# Side-chain chemistry at the interface of a minibinder and an anti-sigma factor antagonist

The site on this anti-sigma factor antagonist from Actinomycetes posed a mixed chemical problem. Hydrophobic helical surfaces lay beside arginines and acidic side chains, so a binder had to cover nonpolar groups without stranding charged ones. All structures were predicted, and every judgment of binding came from computation rather than measurement.

Target sequence: MTLDTRTTVRARTATITLTGDVDAASASVLDEAIAAAAVSSPRRLVLDLNAVDYLSSAGLRCLVFAHQRLGRGVEIVLAGAHPDVAETVRLAGFDRVATIEDQVGG

Starting binder, 74 residues: SEEEERLLSAIAAFSLALDEKIERAKNKEEFIEKVKKNPDFFKEALKILEKAVKENKSDEEIKEIAEEIVKSFN

Computed backbone of the complex, before any changes:
């Protein structure tokens, strides 16, 4: 299990760059990164998924909990998701509560 | 919508149930890899949960469905 995170905050956008797999063993790393990023009270939370090869049900749960905790006032953006990760996100209907982009914006 | 939020909650329940099974496994790393190598299991689980939500099953029924799906994975 290896998942590295790096967070940058610019204006009201917090961007978390993920590298590796989000599985049952690494999901807590993602949870903690989201909680830490939320401290800045962002209006937009970007998850850079370009270097993510796998997103498990535990990873999806992290996204669901992020949505529920942050509320409608914070836009969640999933950027650079590989095709199979994007398919999983859309199958879960998470694309209805978050934005899926091809590349990290901004 | 309420339906979208109910589906997301159902997925979280499924994920928690799967995590509990992983925590009980004799070799967690092997079990995690087995799940990763069987992506159709997760995709089929999502479709089953979506159907249950669209049929207006109760939250308790959906939790039971999620637990049964996890129990079926070998």
């Amino acid at each position: 299990m290896t998942l590295d995170t790096r967070t940058t905050v610019r204006a009201r956008t917090a961007t978390i760059t993920l590298t590796g797999d989000v599985d049952a063993a690494s999901a807590s790393v993602l949870d903690e990164a989201i909680a830490a990023a939320a401290v800045s009270s962002p209006r937009r939370l970007v998850l850079d998924l370009n270097a993510v090869d796998y997103l498990s049900s535990a990873g999806l749960r992290c996204l669901v909990f992020a949505h529920q905790r942050l509320g409608r006032g914070v836009e969640i953006v999933l950027a650079g998701a590989h095709p199979d990760v994007a398919e999983t996100v859309r199958l879960a209907g998470f694309d209805r509560v978050a934005t899926i982009e091809d590349q990290v914006g901004g | 919508s309420e339906e979208e939020e109910r589906l997301l909650s159902a997925i979280a329940a499924f994920s928690l149930a799967l995590d509990e099974k992983i925590e009980r496994a004799k070799n967690k790393e092997e079990f995690i890899e087995k799940v990763k190598k069987n992506p159709d299991f997760f995709k089929e689980a999502l479709k089953i949960l979506e159907k249950a939500v669209k049929e207006n099953k109760s939250d308790e029924e959906i939790k039971e469905i999620a637990e049964e799906i996890v129990k079926s994975f070998n």

Binder helix 1 lay along target residues S57 to Q68, helix 2 met the loops around target D23 and Y54, and helix 3 faced target E87 to A92. Each candidate was made from, and compared with, the best design so far, called the parent. Mutations always refer to the binder.

## 1. L18N/K36Q/F42Q

Binder L18 grazed target S57, K36 formed salt bridges with target D21 and D23, and F42 packed against target S56, S57, L60 and T88. The candidate ranked far worse. All three replacements made hydrogen bonds, and binder K37 took over the salt bridges, but these gains apparently could not offset the changes, which included lost hydrophobic packing on target L60.

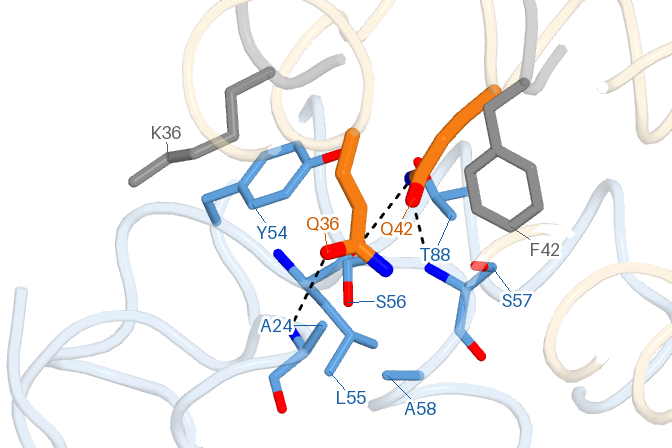
F42Q and K36Q near target A24, Y54, S56 and S57, with old side chains gray, new ones orange and target residues blue. The close-ups each come from a single predicted structure, whose polar contacts are dashed; the discussion ignores those that don't recur across predictions.

## 2. S15G/K36R/K47D

Binder S15 hydrogen-bonded to target R61 and the backbone of S57 and A58, K36 paired with the two target aspartates, and K47 brushed target L91. The ranking fell sharply, and no reliable complex was predicted. Glycine lacks the hydroxyl and weakens helices, making S15G a plausible but unisolated cause.

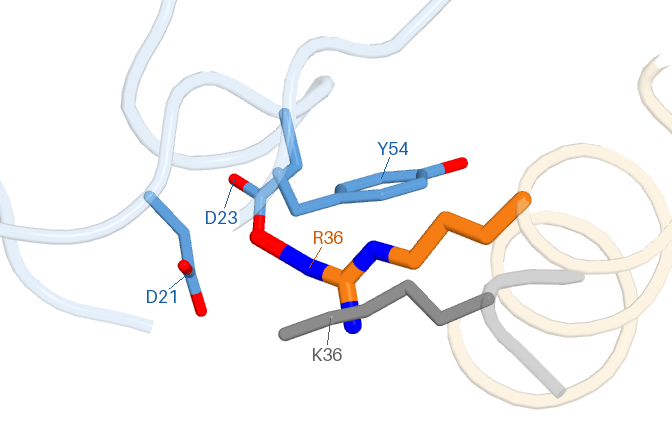
K36R beside target D21, D23 and Y54.

## 3. L8N/L16A/V35P

Binder L8 rested on target V64, F94 and V97, L16 lay against target R61, and V35 skimmed target Y54. This combination also ranked far worse, with its placement uncertain. Either a polar amide on a hydrophobic patch or a proline within helix 2 could have been responsible.

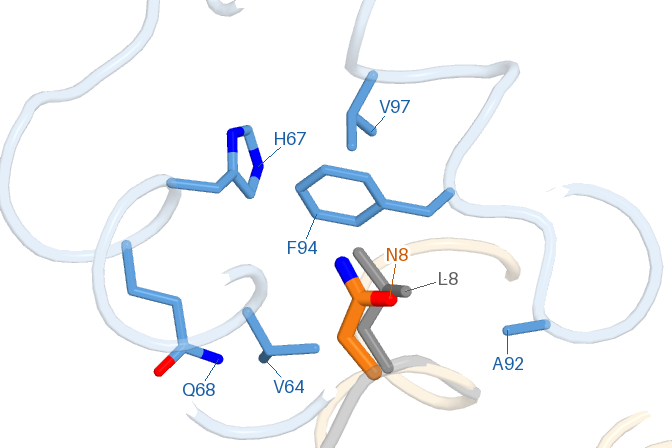
L8N, overlaid on the parent's pose, near target V64, F94 and V97.

## 4. A12Y/L18H

Binder A12 packed on target R61 and F65, while L18 scarcely reached target S57. The pair ranked far below the parent. Y12 added contact with target V64, and H18 hydrogen-bonded to S57. These contacts did not explain the decline, although tyrosine may have been too bulky.

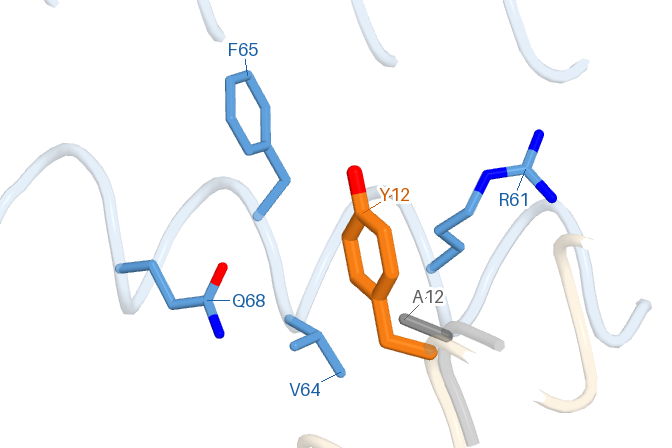
A12Y among target R61, V64, F65 and Q68.

## 5. I11P/L16F/L18Y

Binder I11 touched target L60 and A92, L16 met target R61, and L18 lay at the edge of target S57. A much worse ranking followed. P11 kept its partners and F16 added target F65, but binder A12 lost its packing. Proline, which cannot donate a backbone hydrogen bond, probably distorted helix 1.

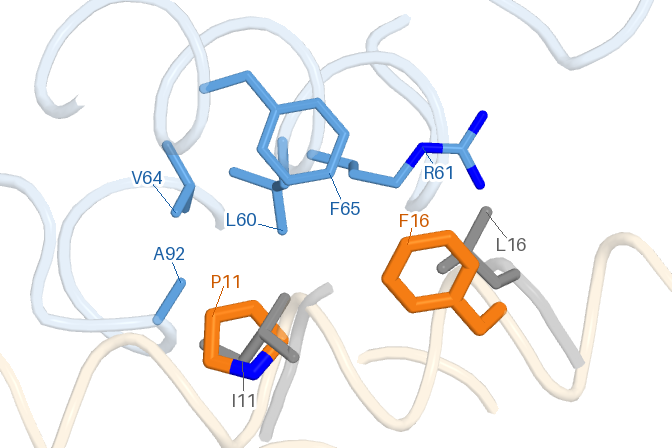
I11P and L16F against target L60, R61, F65 and A92.

## 6. F14Y/E50K

Binder F14 packed on target S57, and E50 had no persistent partner. The candidate ranked better and became the parent. Y14 preserved the packing, while K50 hydrogen-bonded to the backbone of target L91. Lysine can donate to a carbonyl where glutamate cannot, a plausible benefit, though neither mutation was tested alone.

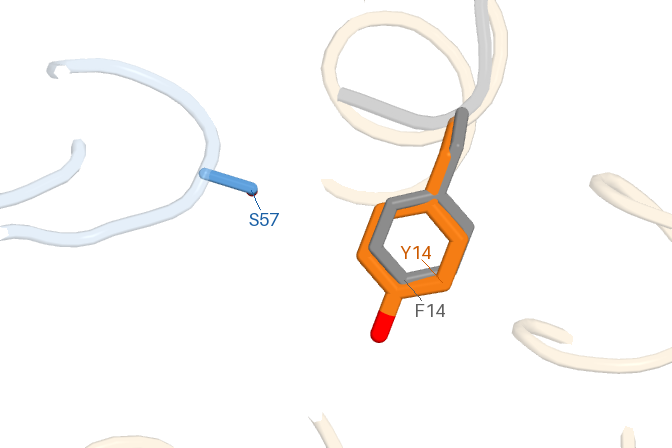
F14Y beside target S57.

## 7. L8A/S15R

Binder L8 covered the hydrophobic patch at target V64, and S15 sat against target S57 and R61. Mutating both gave a far worse ranking and no dependable model of the complex. Alanine presumably left the patch underfilled, while arginine would have crowded a close contact and brought positive charge beside R61.

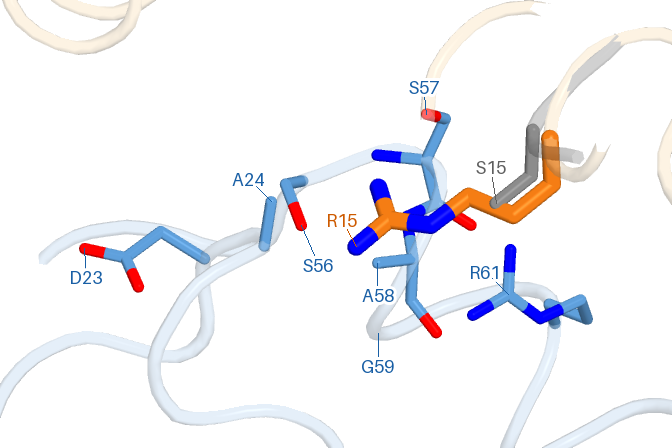
S15R, overlaid on the parent's pose, near target S57, A58 and R61.

## 8. L8I/K36I

Binder L8 contacted target V64, F94 and V97, and K36 engaged target D21, D23 and Y54. The double mutant ranked far worse and could not be placed with confidence. Isoleucine could not form the lysine's salt bridges, and its branching near the backbone may also have fitted position 8 poorly.

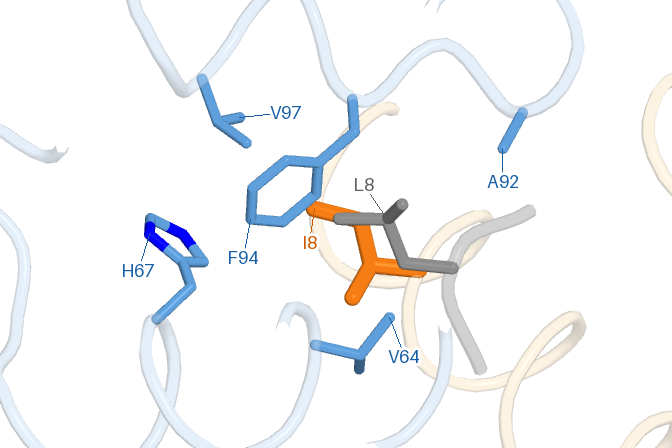
L8I near target V64, F94 and V97.

## 9. E4K/L8I

Binder E4 formed a salt bridge with target R96, close to where L8 met the hydrophobic patch. Again the ranking dropped steeply. I8 retained the leucine's partners, but K4 put a positive charge next to R96. Repulsion was the likelier cause, although L8I had now appeared in two poor candidates.

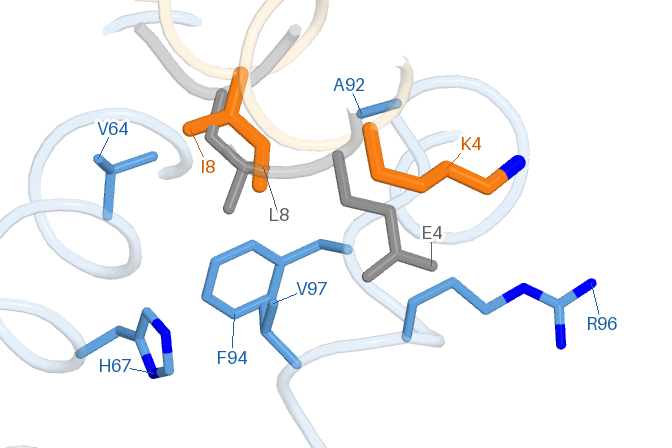
E4K and L8I near target R96, V64, F94 and V97.

## 10. A12V/K43R

Binder A12 lay on target R61 and F65, and K43 touched target L91 while pairing with E87. This candidate ranked better, and both mutations were carried forward. V12 reached target V64, as tyrosine had, but with much less bulk. R43 formed salt bridges with target D84 and E87 and hydrogen-bonded to T88, probably helped by its broad guanidinium group. Either mutation could have supplied the gain.

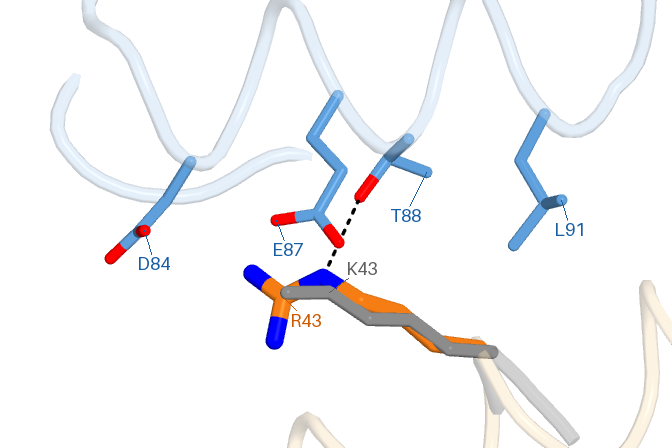
K43R among target D84, E87, T88 and L91.

## 11. L8F/L16Y/F42L

In the parent, L8 packed on target V64 and V97, L16 on target R61, and F42 on target S57, L60 and T88. The ranking improved, making this the new parent. F8 additionally covered target G93 and F94, Y16 stayed on R61, and L42 added target S56. Binder L46 also gained target L60 and T88. Better hydrophobic fit across the three changes apparently outweighed a few lost hydrogen bonds.

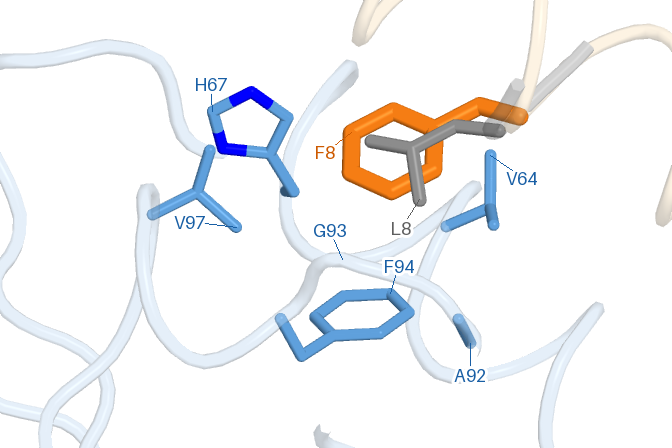
L8F against target V64, G93, F94 and V97.

## 12. K28P/V35L

Binder K28 made no lasting target contact, and V35 only grazed target Y54. The candidate ranked about level with the parent, which was retained. Neither replacement added a contact, consistent with both positions being peripheral.

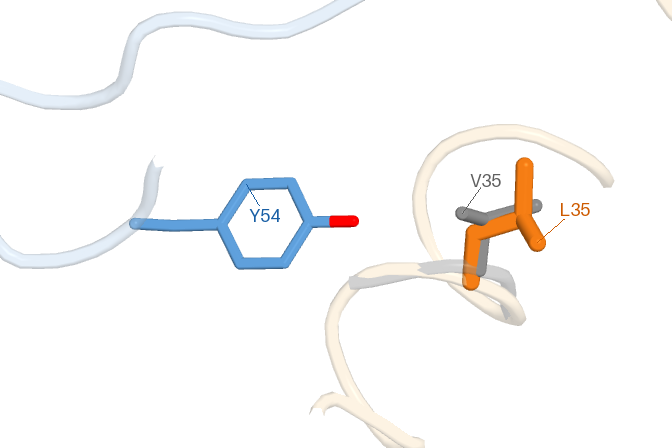
V35L beside target Y54.

## 13. Y16F/L18P

Binder Y16 rested on target R61, and L18 had marginal contact with target S57. Together the mutations ranked far worse, leaving no trustworthy pose. A proline within helix 1 seemed more likely to be damaging than the loss of a hydroxyl.

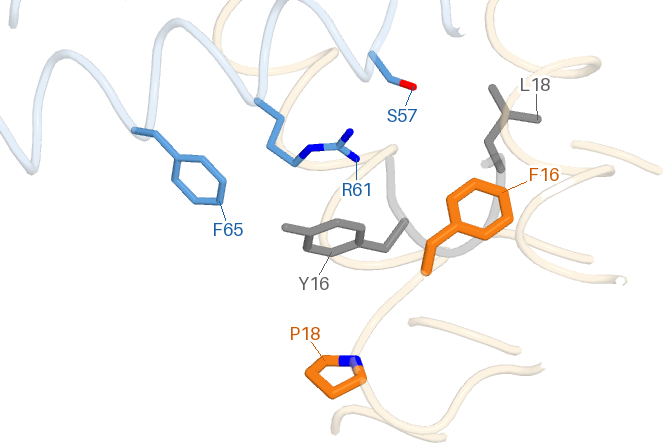
Y16F and L18P, overlaid on the parent's pose, near target S57, R61 and F65.

## 14. V35L/P39K

Binder V35 and P39 both lightly touched target Y54. The ranking was essentially unchanged, so the parent stood. K39 formed a salt bridge with target D84, but binder R43 lost its packing there, suggesting that one contact had merely replaced another.

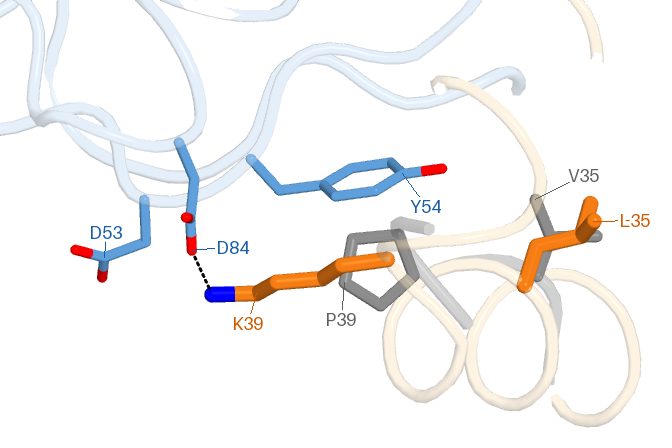
V35L and P39K near target D53, Y54 and D84.

## 15. E29D/K36M

Binder E29 touched target M1, and K36 paired with target D21 and D23. The result ranked much worse. D29 lost its contact, M36 kept only a backbone hydrogen bond to target Y54, and binder I32 came off target D23 to A25. Although binder K37 picked up D21, removing the charge at position 36 probably loosened helix 2 from the loop.

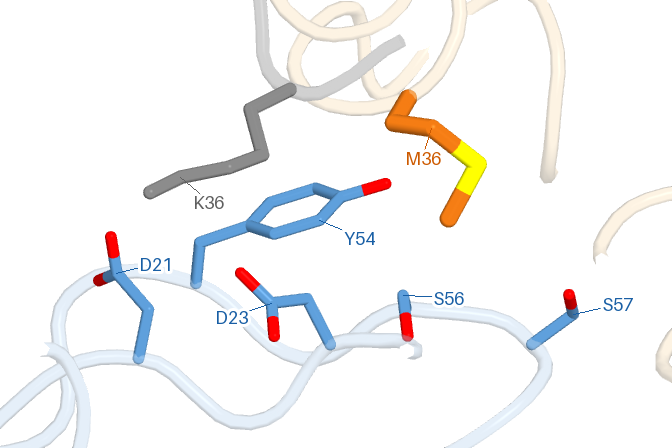
K36M near target D21, D23 and Y54.

## 16. I22D/K36E

Binder I22 brushed target A24, while K36 held its two salt bridges. The candidate ranked far below the parent. The binder shifted, neither new residue made a stable contact, and binder I32 again left the loop. Two added carboxylates near target D21 and D23 were probably repelled.

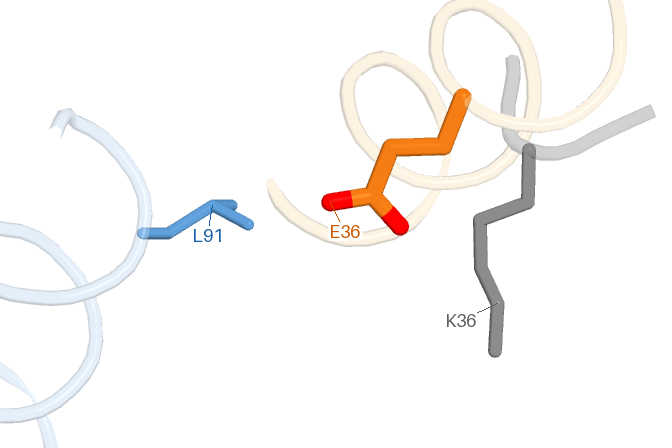
K36E, with the parent overlaid on the new pose and target L91 drawn.

## What the target wanted from a binder

Candidate 11 was the best overall. It carried L8F/A12V/F14Y/L16Y/F42L/K43R/E50K, had a confidently predicted interface and ranked far better than the start.

Final sequence: SEEEERLFSAIVAYSYALDEKIERAKNKEEFIEKVKKNPDFLREALKILKKAVKENKSDEEIKEIAEEIVKSFN

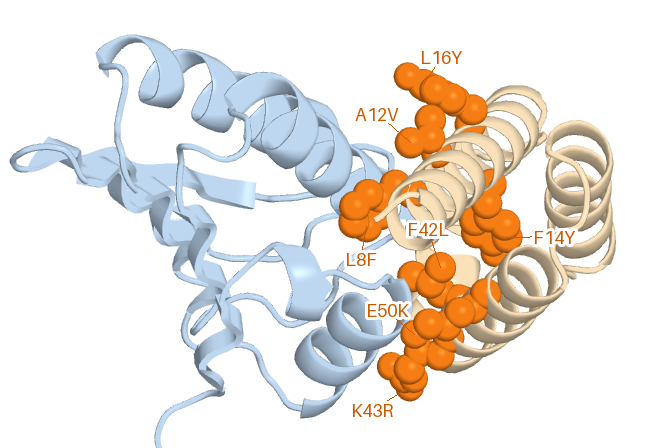
The final complex, with the target pale blue, the binder pale orange and mutated side chains as orange spheres.

The predictions favored a well-fitted hydrophobic center. This comprised an aromatic binder residue at position 8 on target V64, F94 and V97, a compact valine at 12 by target F65, and aliphatic I11, L42 and L46 around target L60. Nearby, small polar S15 hydrogen-bonded to target R61, and tyrosines at 14 and 16 lay on target S57 and R61.

Around this center they favored complementary charge: acidic binder residues at 4 and 19 facing target R96 and R61, lysine at 36 facing target D21 and D23, arginine at 43 by target E87, and lysine at 50 reaching the target L91 backbone. Every candidate that replaced K36 ranked far worse, even with arginine, though each carried other mutations.

The predictions argued against prolines within helix 1, small or polar residues at 8, glycine or arginine at 15, glutamine at 42, and charge reversals at 4 or 36. Because mutations always came in groups, these preferences remained inferences, and additional contacts alone did not ensure a better ranking.